Designing a minibinder against a Carnobacterium PTS component IIA

The target is the PTS family lactose-N,N'-diacetylchitobiose-beta-glucoside (Lac) porter component IIA from Carnobacterium.

Target sequence: MRDERTLNLTEQALKIILHAGDGKLLTTEALKHLENGESMQAEKKLDQAQESLRIARGTQMDVIQMETNGQKVPHLHLFAHAQDILMTATSEWTMATHIAVLVNKEDT

Starting binder sequence: MSDKDKKEEIEEEIEIVEDQIELLRFALKKVRKLRRKKEEAKEETDDEEQKEAYKRKIKILKDLKEAIDDLLEEVEEELEEAEEELKELQ

Folding the sequences together gives this model.
């Protein structure tokens, strides 16, 4: 099981984890800024997180497209882990954008 | 299911699990290398924003190493169980 496709899937999983993880941490930083009333810094961090998540999702779609084209993609624990991280990072970012709106509304 | 069919099924499972172990060990090697590269890059930059970006990458890779170690432990246990089942059929 050392064909080039399987090793490439490992590399794609790592790429997803790095970018989704970055989005997750940037979202946490944004929430800390909101706690301190630092709306501009929070928005910047949420924008940076969104870009990281976009890259991670694009990478995930590349892998999914291989499977849709009839290629068999072997089960890879690391890829499953990558998908979990991306899903949780996306959910956290979405909730953080709602929290930012609520916090800004309270400040008006 | 006959003993022969069951034995063949377990032997196929063992092959799959062994391949997954090799892939996880390959991933672990890549994670260690990437972490070393990010640690070096962090020490070479004077840009605080870039330094913080490297710190985020390093934390992600540390957490990933722990996750891979946990997965390896679980998959290696699956291998041991499959090998014991095969031994009982011989």
């Amino acid at each position: 099981m050392r064909d080039e496709r399987t090793l490439n899937l490992t590399e794609q999983a790592l790429k997803i984890i790095l970018h989704a993880g970055d989005g997750k941490l940037l979202t946490t930083e944004a929430l800390k800024h909101l706690e301190n009333g630092e709306s501009m810094q929070a928005e910047k961090k949420l924008d940076q997180a969104q870009e990281s998540l976009r890259i991670a999702r694009g990478t995930q779609m590349d892998v999914i497209q291989m499977e849709t084209n009839g290629q068999k993609v072997p089960h890879l624990h690391l890829f499953a882990h990558a998908q979990d991280i991306l899903m949780t990072a996306t959910s956290e970012w979405t909730m953080a954008t709602h929290i930012a709106v609520l916090v800004n509304k309270e400040d008006t | 299911m006959s003993d022969k069919d069951k034995k063949e099924e377990i032997e196929e499972e063992i092959e799959i699990v062994e391949d997954q172990i090799e892939l996880l060990r390959f991933a672990l090697k890549k994670v260690r290398k990437l972490r070393r590269k990010k640690e070096e890059a962090k020490e070479e930059t004077d840009d605080e924003e870039q330094k913080e970006a490297y710190k985020r990458k390093i934390k992600i890779l540390k957490d990933l190493k722990e996750a891979i170690d946990d997965l390896l432990e679980e998959v290696e246990e699956e291998l041991e169980e499959a090998e014991e089942e095969l031994k009982e059929l011989q």

All structures and outcomes here are computed predictions, so real binding may differ.

What does Ile16Glu + Leu23Ala do in the binder's first helix? Ile16 has no lasting target contact, while Leu23 rests against target Thr6 and Leu76. Predicted affinity is higher, and this becomes the parent sequence. Glu16 stays clear and Ala23 keeps only Leu76. Binder Gln20 gains contact with target Leu76 and the His77 backbone, and binder Leu24 replaces Ile68 against target Leu78. The smaller alanine may let the helix settle closer, though neither mutation is tested alone.

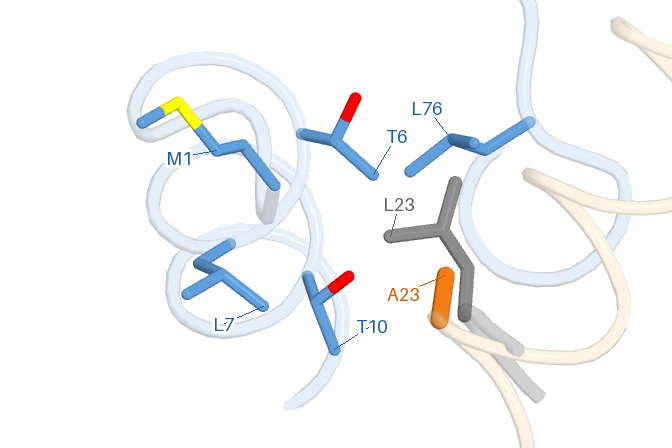
Leu23Ala near target Thr6 and Leu76, with the old side chain gray, the new one orange and target residues blue. Dashes in these pictures mark polar contacts in a single prediction; only those that persist from model to model count as bonds in the text.

How does the second helix respond to Leu71Glu + Glu78Arg? Binder Leu71 touches target Leu78, and binder Glu78 grazes target His77. Predicted affinity is about the same, so the parent sequence stays. Glu71 hydrogen-bonds to His77, perhaps offsetting lost nonpolar contact with Leu78, and Arg78 finds no partner.

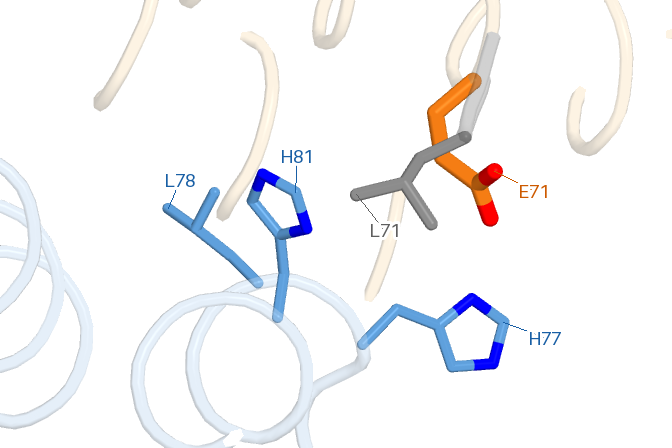
Leu71Glu beside target His77, Leu78 and His81.

What about Leu34Gln + Lys57Ile, one in each helix? The old residues only brush target Leu18 and Asp22, respectively. There is little change in predicted affinity, and neither mutation is kept. Gln34 loses touch and Ile57 just reaches Leu18, suggesting that both positions are peripheral.

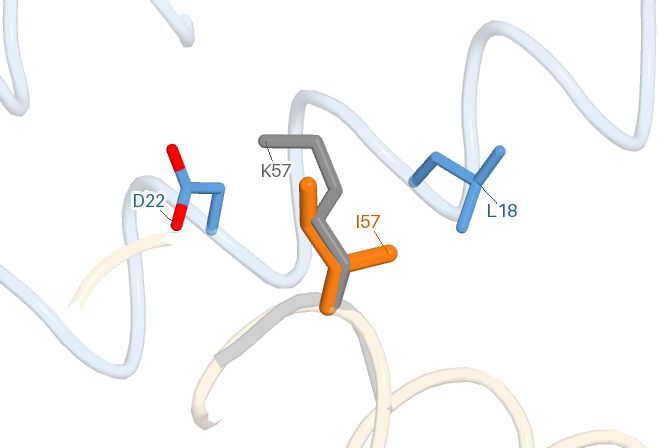
Lys57Ile near target Leu18 and Asp22.

What follows from Glu22Asp + Arg56Lys, which preserves both charges? Binder Glu22, in the first helix, forms a salt bridge with target Arg2. Arg56, in the second, bridges to target Asp22 and Glu29 and lies along Leu25 and Leu26. Predicted affinity is much lower, and the pair is discarded. Binder Asp22 touches Arg2 without bridging, Lys56 retains only Leu25 and Glu29, and binder Glu49 loses its polar links. Lysine probably cannot span both acids as arginine's broad charged tip does.

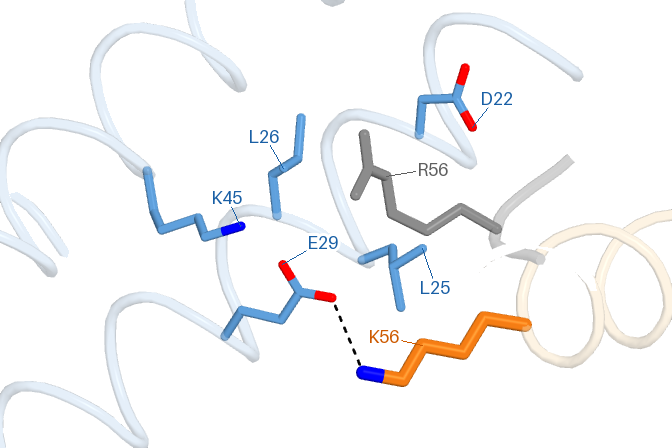
Arg56Lys among target Asp22, Leu25, Leu26 and Glu29.

How does Phe26Asn + Arg56Phe fare? Binder Phe26, in the first helix, lies against target Leu7, Thr10 and Glu11, and Arg56 holds its salt bridges. The variant is dropped, with far lower predicted affinity. It cannot be placed reliably on the target, so its contacts are unknown. Losing both an aromatic surface and a positive charge is a plausible cause.

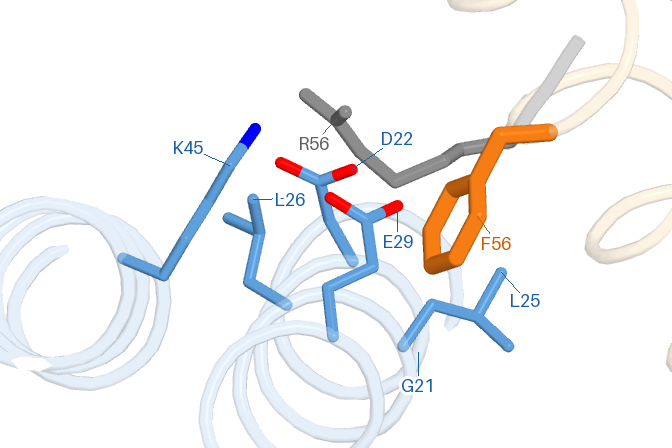
Arg56Phe laid onto the parent's pose, near target Asp22, Leu25 and Glu29.

What happens with Glu49Asp + Ile60Met in the second helix? Binder Glu49 forms a salt bridge with target Lys44 and a hydrogen bond with Gln48. Ile60 nestles among target Ile17, Leu18, Gly21, Asp22 and Leu25. Predicted affinity is sharply lower, so the parent sequence stands. Asp49 makes no stable contact, and Met60 keeps only Leu18 and Gly21. Aspartate may be too short, and methionine may fit poorly where branched isoleucine sat.

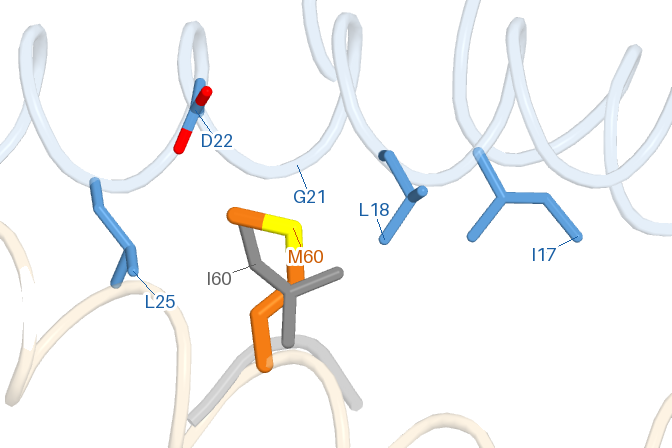
Ile60Met against target Ile17, Leu18, Gly21 and Leu25.

Where does Gln20Asn + Val31Lys lead? In the binder's first helix, Gln20 hydrogen-bonds to the backbone of target His75 and His77 and touches Leu76, while Val31 grazes target Leu14. Predicted affinity is higher, making this the new parent sequence. Asn20 keeps the same contacts and Lys31 has no steady partner, so the contacts do not explain the gain.

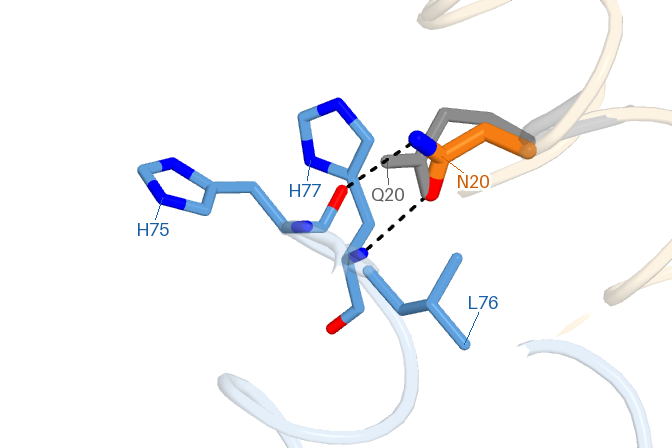
Gln20Asn beside target His75, Leu76 and His77.

Does Asp19Asn + Lys57Gln matter? Binder Asp19, in the first helix, skims target Thr6, and Lys57 skims target Leu18 and Asp22. Predicted affinity hardly moves, and the parent sequence is retained. Asn19 hydrogen-bonds to Thr6, while Gln57 brushes Leu18. A bond at the rim may add little because water competes for it.

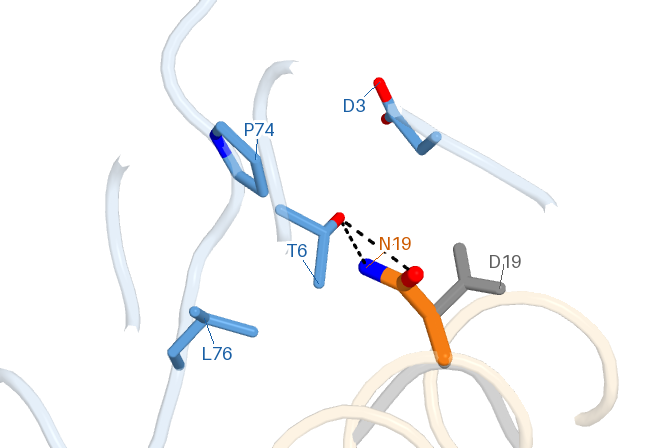
Asp19Asn near target Thr6 and Leu76.

What is the effect of Lys30Phe + Val75Ile? Binder Lys30, in the first helix, touches target Leu14 and forms a salt bridge with Glu11. Val75, in the second, meets target His77. The pair has lower predicted affinity and is set aside. Ile75 still meets His77, but Phe30 keeps only Leu14, and binder Leu71 loses target Leu78. The missing salt bridge is a likely contributor.

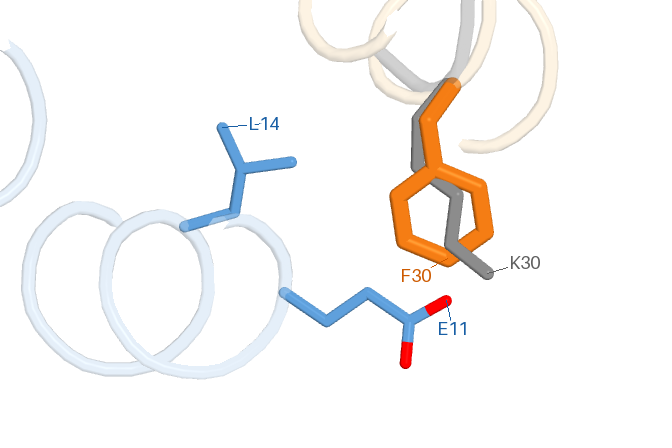
Lys30Phe beside target Glu11 and Leu14.

What comes of Lys65Arg + Ala67Trp in the second helix? Binder Lys65 has no regular partner, and Ala67 touches target His81. Predicted affinity is essentially unchanged, and neither is adopted. Arg65 stays free, while Trp67 covers target His77, Leu78 and His81, hydrogen-bonding to the last. Binder Leu24 and Leu71 lose Leu78, and Val75 loses His77, so the gains and losses may cancel.

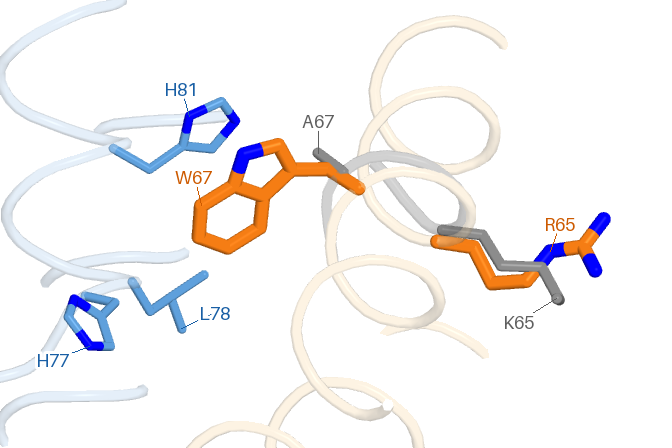
Ala67Trp and Lys65Arg, with target His77, Leu78 and His81.

And Glu43Ala + Ala67Trp? Binder Glu43, in the first helix, makes no sustained contact, and Ala67 again starts against target His81. The parent sequence stays, as predicted affinity is similar. Ala43 touches nothing steadily, and Trp67 takes over the same patch from the same neighbors, without the hydrogen bond.

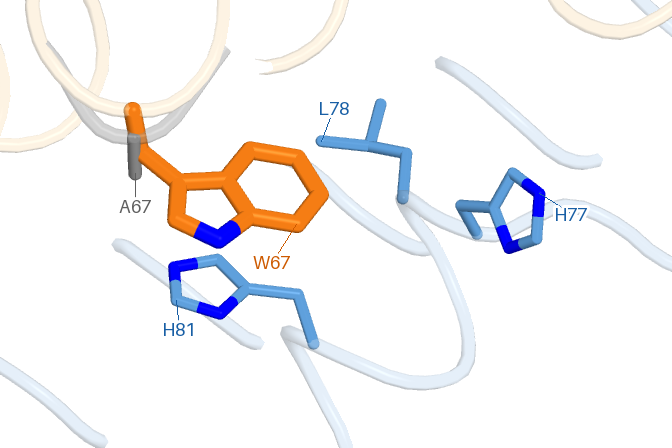
Ala67Trp beside target His77, Leu78 and His81.

What does Ala67Trp + Leu89Val give? Binder Ala67 meets target His81, while Leu89, ending the second helix, has no partner. Predicted affinity is level again, and the pair is left behind. Val89 stays clear and Trp67 repeats its exchange of contacts, suggesting that tryptophan is tolerated but adds nothing overall.

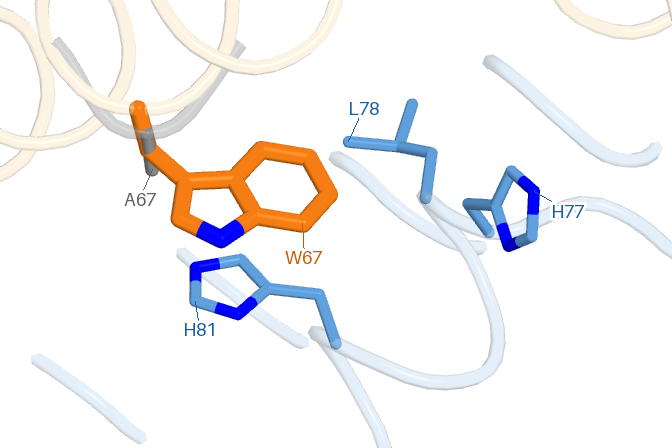
Ala67Trp over target His77, Leu78 and His81.

How does Lys30His + Arg56Leu turn out? Binder Lys30 pairs with target Glu11, and Arg56 with target Asp22 and Glu29. Predicted affinity is far lower, and the variant is rejected. His30 touches target Leu14 and Leu56 touches Leu25 and Leu26, but their salt bridges vanish. Binder Lys57 picks up target Asp22, apparently without compensating. Nonpolar contact alone seems insufficient here.

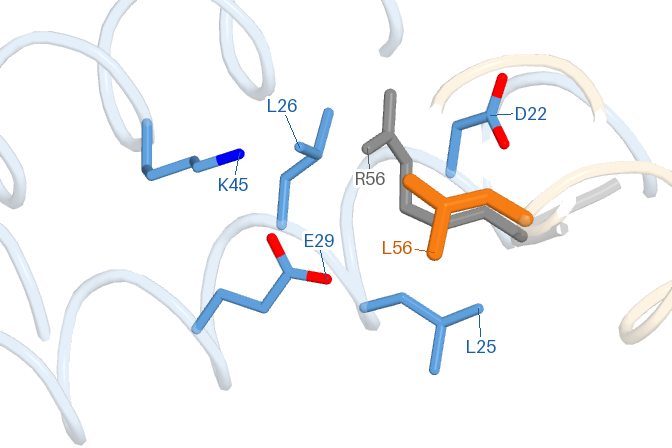
Arg56Leu among target Asp22, Leu25, Leu26 and Glu29.

What changes with Ala23Ile + Leu24Tyr in the first helix? These binder residues touch target Leu76 and Leu78, respectively. Much lower predicted affinity leaves the parent sequence in place. Ile23 meets target Arg2 and Thr6 instead, Tyr24 only grazes His77, and binder Asn20 loses its hydrogen bonds to the target backbone. The added bulk probably pushes the helix off this loop.

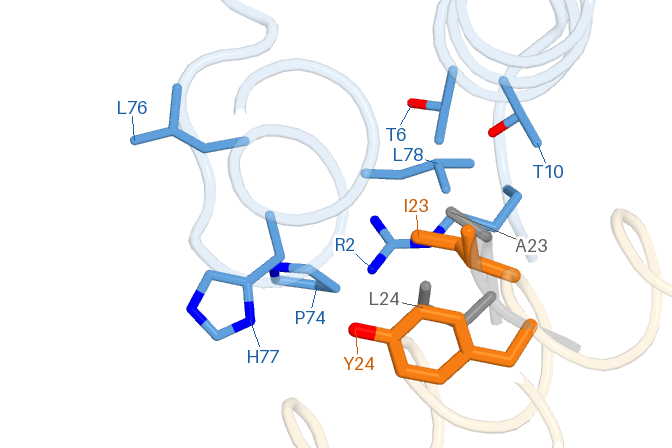
Ala23Ile and Leu24Tyr near target Thr6, Leu76, His77 and Leu78.

What does Ala23Lys + Ala67Gln do? These binder alanines face target Leu76 and His81, respectively. Predicted affinity is lower, so neither mutation is carried forward. The binder shifts, with Lys23 bridging to target Glu11 and Gln67 touching Ile17 and His81. Binder Phe26 loses target Leu7 and Glu11, and Leu71 loses His77. The new salt bridge may come at the expense of the original fit.

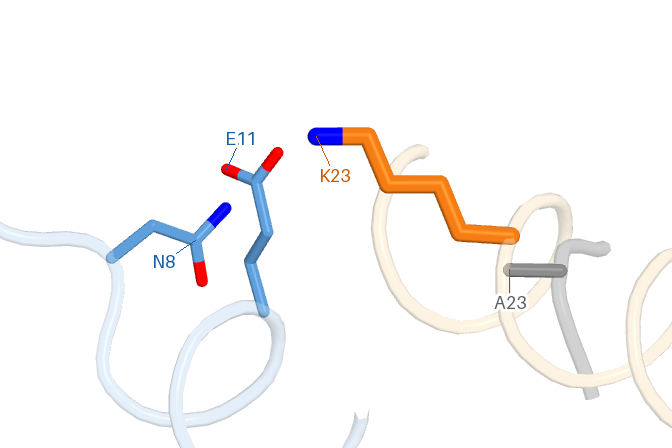
Ala23Lys near target Asn8 and Glu11, with the old binder laid onto the new pose.

How about Phe26His + Leu71Val? Binder Phe26 covers target Leu7, Thr10 and Glu11, and Leu71 spans target His77 and Leu78. The pair is dropped because predicted affinity is much lower. His26 keeps Leu7 and Thr10 and hydrogen-bonds to Glu11, Val71 reaches only His77, and binder Ala67 loses target His81. Since glutamate was tolerated at 71, the more polar ring at 26 is suspect, though valine's short reach could also matter.

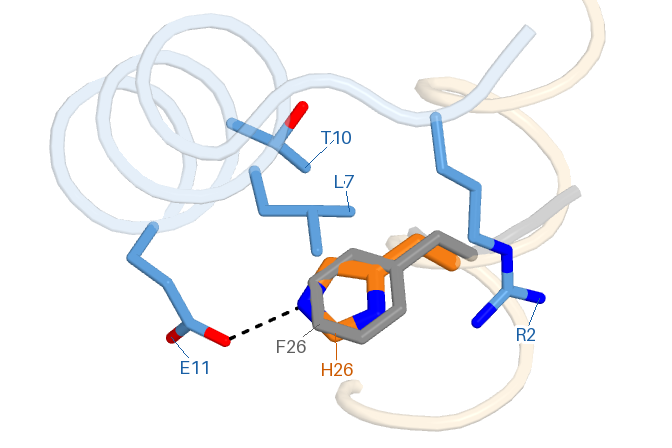
Phe26His against target Leu7, Thr10 and Glu11.

What results from Glu22Asp + Glu73Pro, one in each helix? Neither binder glutamate holds a steady target contact in this parent sequence. Predicted affinity is about equal, and neither mutation is kept. The replacements also lack partners, though binder Leu64 and Leu71 lose target Ile17 and Leu78. This round suggests that Arg56Lys drove the earlier loss when paired with Glu22Asp.

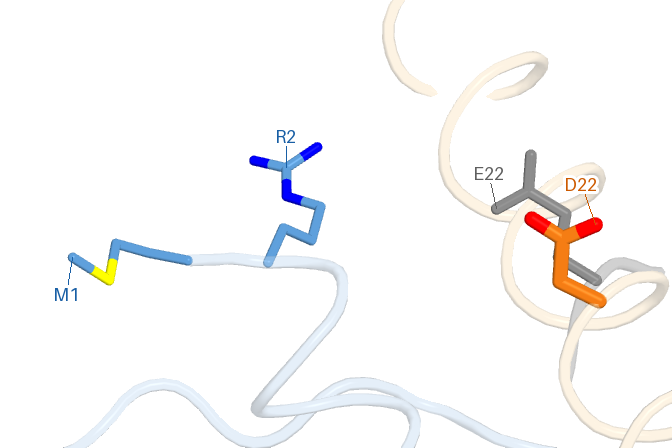
Glu22Asp near target Met1 and Arg2.

The best design carries Ile16Glu + Gln20Asn + Leu23Ala + Val31Lys. Its predicted affinity is much higher than the starting binder's, and its interface is modelled with confidence.

Final binder sequence: MSDKDKKEEIEEEIEEVEDNIEALRFALKKKRKLRRKKEEAKEETDDEEQKEAYKRKIKILKDLKEAIDDLLEEVEEELEEAEEELKELQ

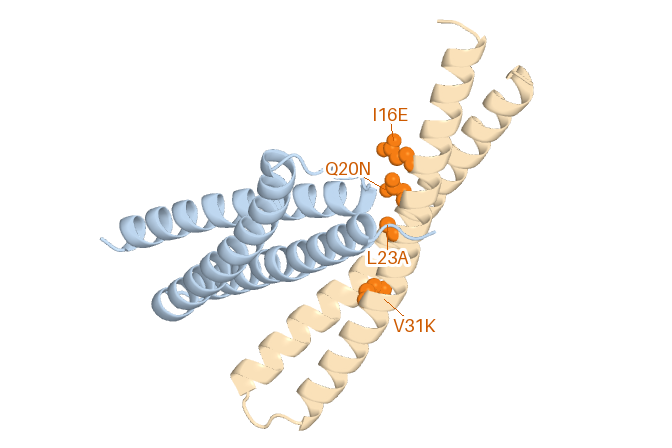
The whole final complex, with the target pale blue, the binder pale orange and the mutated side chains as orange spheres.

On the binder's first helix, the predictions favor Asn20 bonding to the backbone of target His75 and His77, a small Ala23 beside target Leu76, and Leu24 against target Leu78. They also favor a nonpolar ring at 26 over target Leu7 and Thr10, and lysine at 30 for target Glu11.

On the second helix, they favor Arg56 spanning target Asp22 and Glu29, branched Ile60 near target Gly21, and Glu49 reaching target Lys44 and Gln48. Binder Leu61, Leu64, Ala67, Leu71 and Val75 complete the nonpolar face, with some latitude at 67 and 71.

Because mutations came in pairs, individual preferences remain inferences. The predictions argue against bulk at binder positions 23 and 24, polar replacements for Phe26, and shortening or neutralizing the side chains at 30, 49 and 56.